# Nanobody substitutions against a DUF3870 domain-containing protein

The target was a DUF3870 domain-containing protein from Synergistaceae, possibly one domain of a longer chain. Its site combined a helical surface, bearing both isoleucines and charged side chains, with an adjoining polar loop.

Target sequence: MEMNKKTLLFGGYSQFPQGTAGHEIFKYFGIGFVVDPESGEIVEVSSTFLSDLSSRFLSSAFVGKNIRDGGVGAGIKEFEARYFCKGKKTIIAAIIDAEKSYLNYLAQ

Starting nanobody (VHH, 118 residues): QVQLVESGGGMVQPGGSLRLSCAASGFTFSEASMSWVRRAPGKGPEWVSTIYYNGDFINYADSVKGRFTISRDNAKNTLYLQMNSLKPEDTALYYCAARQYGPPNPHWGQGTQVTVSS

This is the structural model for those sequences.
């Protein structure tokens, strides 16, 4: 297993717009990137998606990409082009919030 | 090949405003995420803001949120940073950076100096 005690988790959070089914049921969307800090590789993605299908689809856009080399932006582009469900912008907002956690980590 | 040229820096009083520009060439600007990074005297680089490829998604460092606005004009291959309510701690050399997955990887310009003094 490549994930070990040296990987880091960068989480992000966003709120579904009021008056949508997403807000009434969930309120928030959450995402986590597990990153190898030496290489910058995104090795695992978690989310608050209820379905395994949606979780695996989201992961497929990001796992293997490098957070140091603009991989989050590339993953967002791929996800945005392939995901045709309600809440897409809320999901992307959580993703960029997770990258902000990483950028704040680098500032330490 | 890849060129990033920052401009718009200068001296300004606290509370003042400046607008920085970054002219880009040598890559597909509309597909790149673009960032501003600053380096204060005697300090390491500090990330300021990122705007993603189509301009719909933007992140700011907490220290500048609400005061700075990043934007891009993909037709002109230009990145902008509107800086309002400037503080002495904003004094730094400001660089733009292109972050596109794949080649070319991050490139930096020469920077443009912003000095905020009372």

Numbering runs sequentially along each chain and follows no antibody scheme. All structures and binding effects were computed rather than measured, so they may be mistaken.

At the start, the binder's CDR2 lay against the helices and its CDR3 met the loop. Each round made one substitution in the running best.

## Round 1: Phe57Ala

With Phe57Ala, the binder was predicted to bind less strongly. The CDR2 phenylalanine had rested on target Ile92 and Ile96, and the variant could not be placed reliably. A methyl group was probably too small to cover that hydrophobic patch.

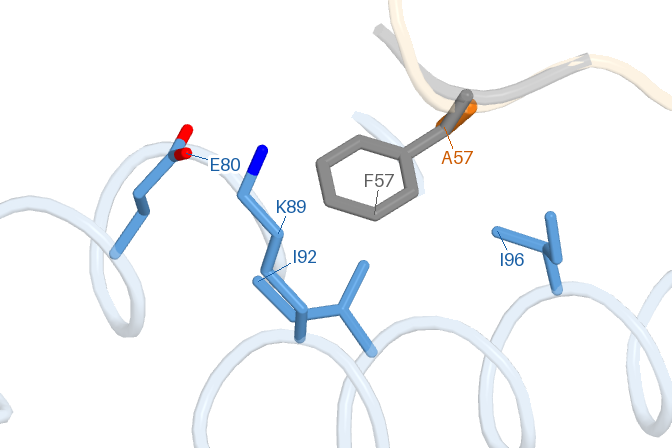
Phe57Ala overlaid on the earlier pose near target Ile92 and Ile96, with the old side chain gray, the new one orange and target residues blue. Dashes in these pictures mark polar contacts in a single prediction; the description keeps to bonds found in a majority of the models.

## Round 2: Arg99Phe

For Arg99Phe, expected binding was weaker than the running best's. Binder Arg99, in CDR3, had hydrogen-bonded to the backbone of target Ile67 and Arg68. Phenylalanine cannot donate such bonds, a plausible cause, although the variant's position remained uncertain.

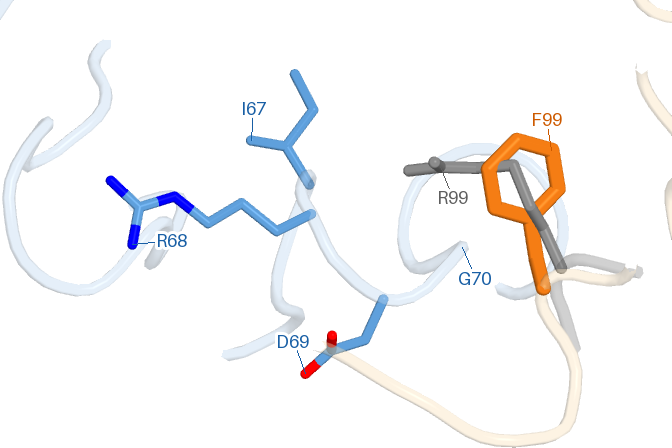
Arg99Phe overlaid on the earlier pose, beside target Ile67 through Gly70.

## Round 3: Tyr52Leu

The Tyr52Leu variant was modelled as a weaker binder. In CDR2, Tyr52 had lain against target Gly73, Ile76 and Ile96 while hydrogen-bonding to target Glu99. No dependable complex emerged with leucine, which suggested that hydrophobicity alone could not replace the ring and hydroxyl.

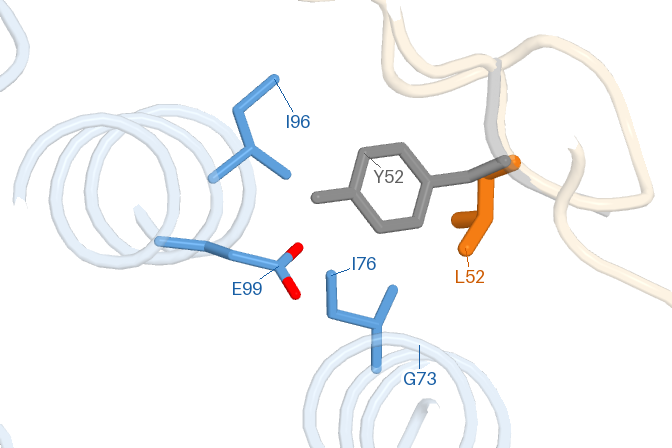
Tyr52Leu overlaid on the earlier pose, with target Gly73, Ile76, Ile96 and Glu99.

## Round 4: Phe57Tyr

Introducing Phe57Tyr raised predicted binding, and it was carried forward. The ring kept its contacts with target Ile92 and Ile96, added Ile76 and Glu80, and hydrogen-bonded to Glu80. Binder Asn54 lost its own bond to that glutamate. The trade apparently paid because tyrosine suits a hydrophobic patch with a carboxylate at its edge.

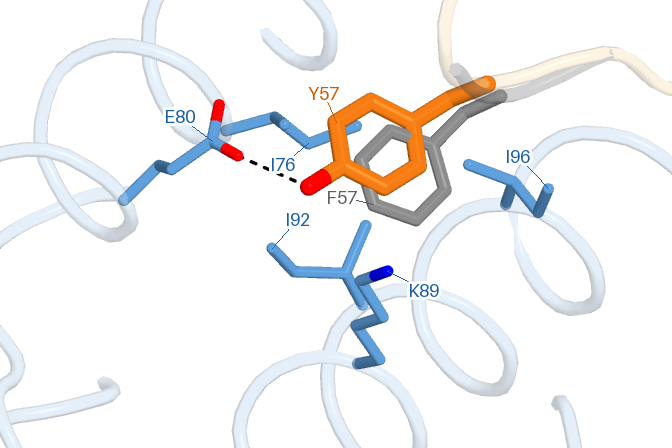
Phe57Tyr among target Ile76, Glu80, Ile92 and Ile96.

## Round 5: Glu31Asp

The computed affinity of Glu31Asp came out about even with the running best's, so Glu31 stayed. This CDR1 glutamate had only grazed target Lys77, whereas aspartate formed a salt bridge. The cost of taking water away from both charges may have offset their attraction.

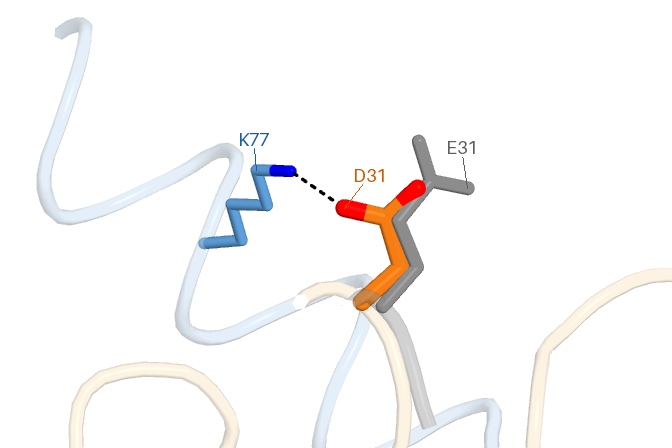
Glu31Asp beside target Lys77.

## Round 6: Tyr53Thr

Tyr53Thr was predicted to disfavor complex formation. The CDR2 tyrosine had leaned on target Lys77 and hydrogen-bonded to Glu80, while threonine, presumably too short, made no lasting contact. A new backbone bond between binder Gly102 and target Asp69 evidently did not compensate.

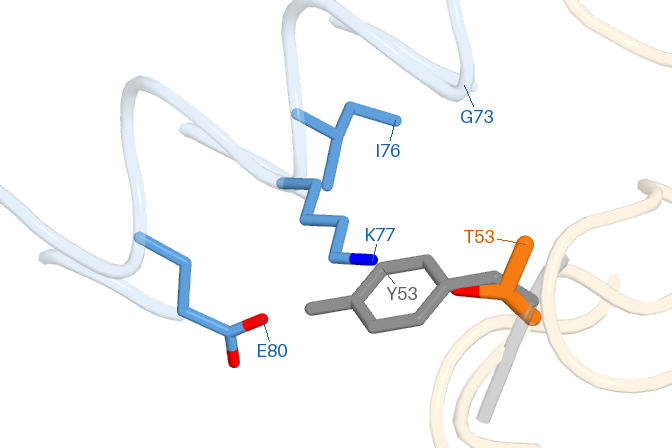
Tyr53Thr with target Lys77 and Glu80.

## Round 7: Arg99Phe

Given Arg99Phe, the binder now carrying Tyr57 was predicted to bind far less strongly. Here Arg99 had only brushed target Arg68, Gly70, Leu103 and Leu106, and the variant had no trustworthy placement. Such light contacts did not explain so large a loss.

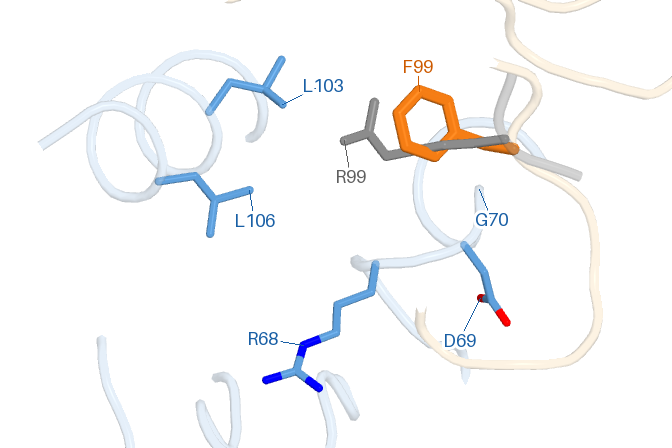
Arg99Phe near target Arg68, Gly70, Leu103 and Leu106.

## Round 8: Asn59Gln

For Asn59Gln, binding was expected to be far weaker. At this CDR2 position, both amides hydrogen-bonded to the backbone of target Ile96 and lay against Lys100, and glutamine even added packing against Ile96. The contacts left the drop unexplained, though the extra methylene might have strained the fit.

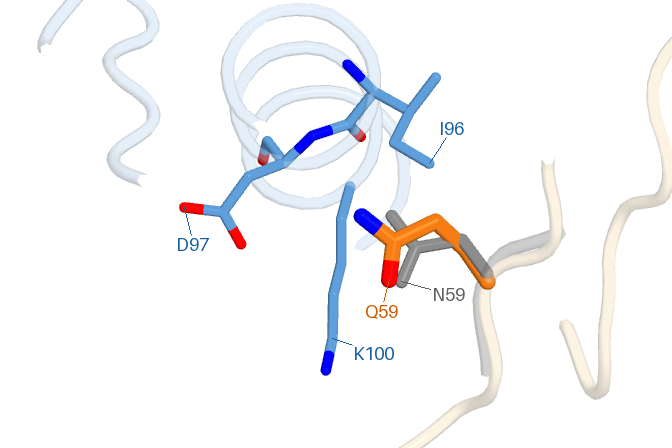
Asn59Gln with target Ile96, Asp97 and Lys100.

## Round 9: Pro103Ser

The Pro103Ser variant was a stronger binder by prediction and became the running best. Both residues merely skimmed target Asp69, but nearby in CDR3, Gly102 gained a backbone hydrogen bond to Asp69 while Asn105 stopped resting against it. Removing proline's ring may have let the binder's backbone settle more comfortably.

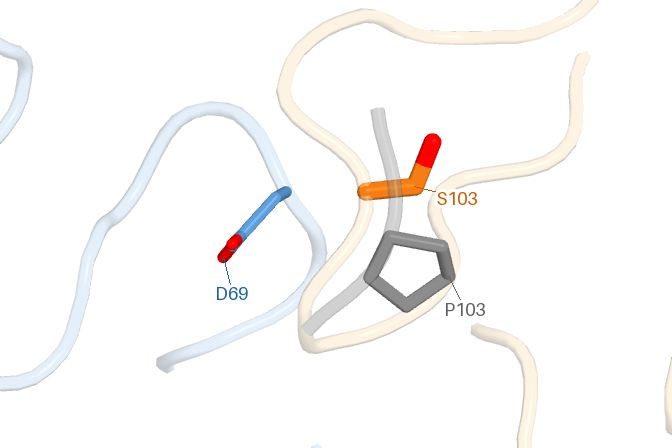
Pro103Ser beside target Asp69.

## Round 10: Tyr52Ser

Introducing Tyr52Ser sharply lowered modelled binding. Tyr52 had covered target Gly73, Ile76, Ile96 and Glu99, hydrogen-bonding to the last, and the serine variant could not be positioned with confidence. Together with the leucine result, this suggested a need for both aromatic bulk and a hydroxyl with enough reach.

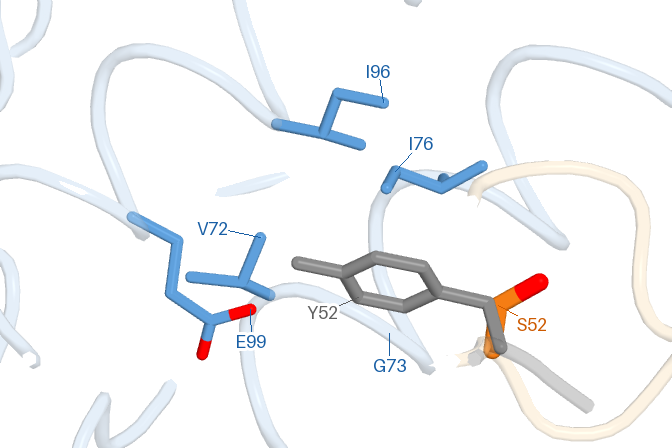
Tyr52Ser overlaid on the earlier pose, with target Gly73, Ile76, Ile96 and Glu99.

## Round 11: Tyr53Ile

The predicted affinity of Tyr53Ile came out far behind the running best's. Isoleucine preserved the packing against target Lys77 but lost the hydrogen bond to Glu80. Threonine had lacked that bond too, so reaching the carboxylate probably mattered, though ring shape could also have contributed.

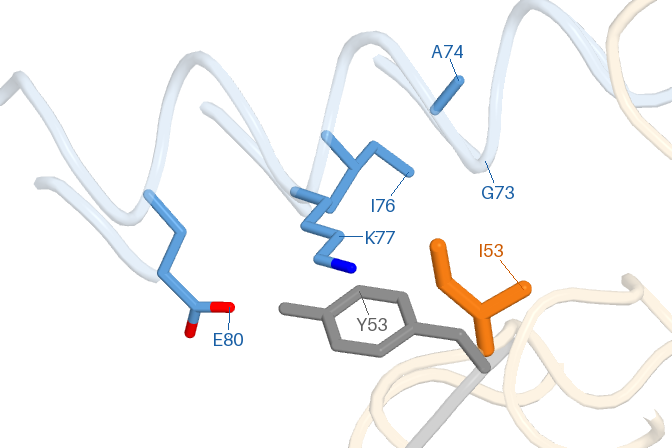
Tyr53Ile near target Ile76, Lys77 and Glu80.

## Round 12: Arg99His

Arg99His was computed to strongly disfavor complex formation. In the running best, binder Arg99 formed a salt bridge with target Glu99. Histidine made only glancing contact with target Asp69 and Gly70, and binder Gly102 lost its bond to Asp69. Shorter and mostly neutral, histidine probably lacked the reach and charge to replace arginine.

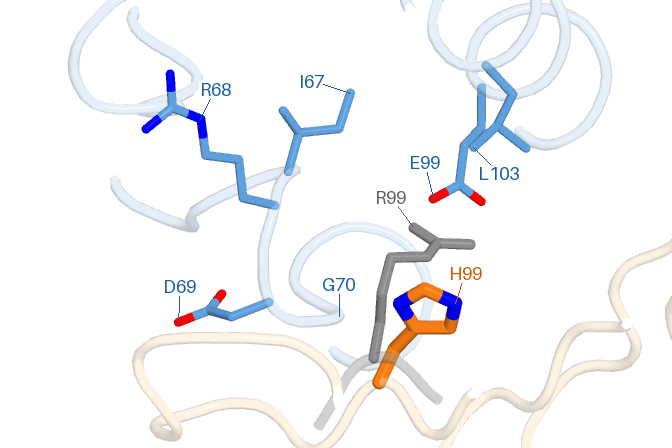
Arg99His with target Asp69, Gly70 and Glu99.

## Round 13: Ser33Asn

With Ser33Asn, the binder was expected to bind much less strongly. Ser33, in CDR1, had just reached target Gly73, and the variant yielded no reliable arrangement. Crowding by the larger amide was possible, but the contacts did not establish it.

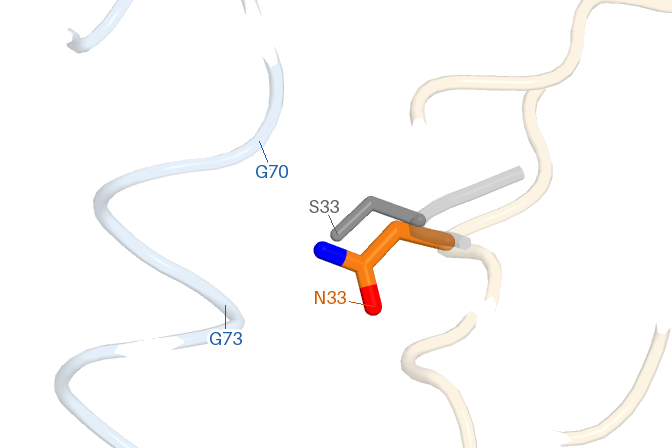
Ser33Asn near target Gly70 and Gly73.

## Round 14: Ser103His

For Ser103His, predicted binding was roughly on par with the running best's, and serine stayed. Either side chain touched target Asp69 only lightly. This tolerance fitted the idea that round 9 owed more to removing proline than to adding serine.

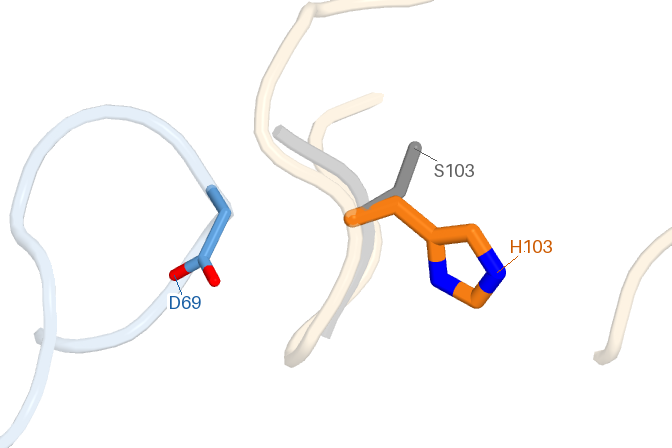
Ser103His beside target Asp69.

## Round 15: Arg99Phe

The Arg99Phe variant of the design carrying Phe57Tyr + Pro103Ser was modelled as a far weaker binder. The salt bridge to target Glu99 gave way to faint contacts with Arg68 and Gly70, and binder Tyr101 lost its packing against target Gly70. A new salt bridge from binder Glu31 to target Lys77 apparently could not cover these losses.

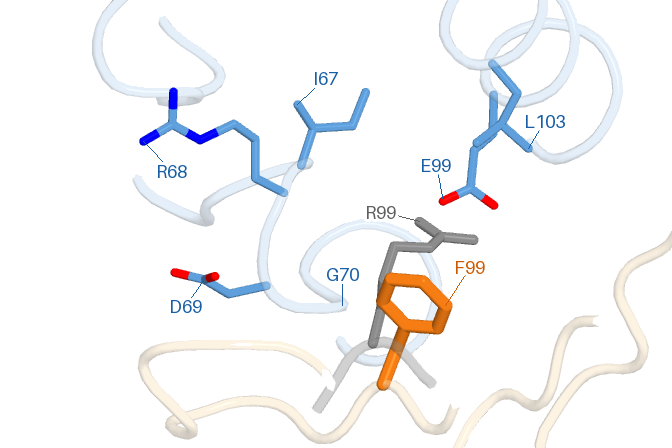
Arg99Phe with target Arg68, Gly70 and Glu99.

## Round 16: Asn105Gly

Introducing Asn105Gly raised computed binding, and the substitution was kept. The CDR3 asparagine had held no stable contact, and glycine only grazed target Arg68 and Asp69, so direct contacts explained little. Glycine may have allowed a more favorable backbone shape or cleared room beside the target's loop.

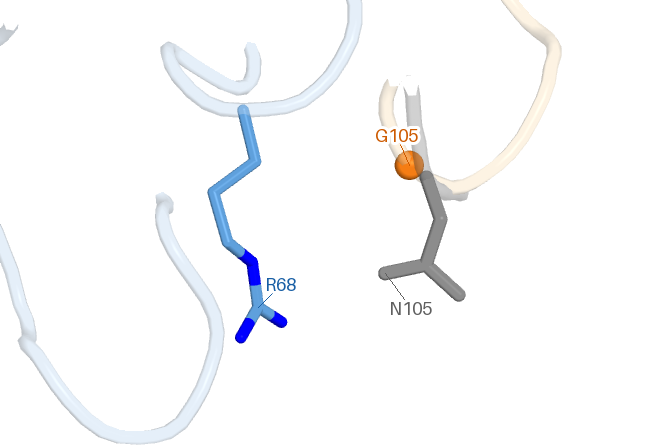
Asn105Gly near target Arg68.

## Round 17: Gln100Asn

The modelled affinity of Gln100Asn came out about even, leaving the running best unchanged. Both CDR3 amides made marginal contact with target Asp69, so shortening the side chain probably had little to disturb.

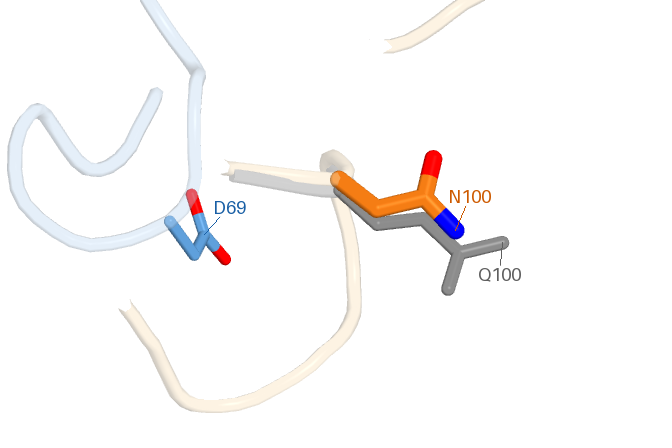
Gln100Asn beside target Asp69.

## The overall best and what this target wanted

The best design was Phe57Tyr + Pro103Ser + Asn105Gly. It was predicted to bind far better than the start, with a confidently modelled interface.

Final sequence: QVQLVESGGGMVQPGGSLRLSCAASGFTFSEASMSWVRRAPGKGPEWVSTIYYNGDYINYADSVKGRFTISRDNAKNTLYLQMNSLKPEDTALYYCAARQYGSPGPHWGQGTQVTVSS

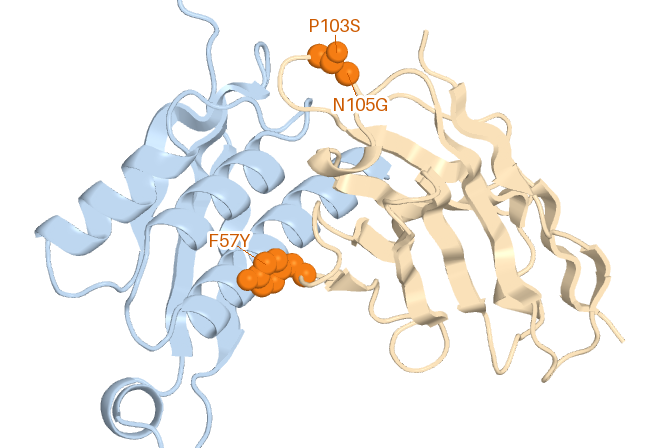
The whole final complex, with the target pale blue, the binder pale orange and side chains differing from the start as orange spheres.

The predictions favored tyrosines at binder positions 52, 53 and 57. Each laid its ring on the helical surface and hydrogen-bonded to a target glutamate: Tyr52 to Glu99, and the other two to Glu80. They also favored asparagine over glutamine at binder position 59, a small serine at 33, and arginine at 99, even though its modelled partners shifted between designs. Further along CDR3, backbone freedom seemed to count, with serine or histidine preferred at 103 and glycine at 105.

Other contacts in the final model were never tested by substitution. Binder Trp47 rested on target Lys100 and Leu103, and that lysine also bonded to the backbone of binder Tyr60 and paired with binder Asp62. Binder Tyr101 lay across target Lys65, Gly70, Gly71 and Ala74 and made a backbone hydrogen bond with Asp69.

The predictions argued against small or aliphatic replacements for the CDR2 aromatics, phenylalanine or histidine at binder position 99, and longer side chains at 33 or 59. Shortening binder Glu31 or Gln100 brought no expected benefit.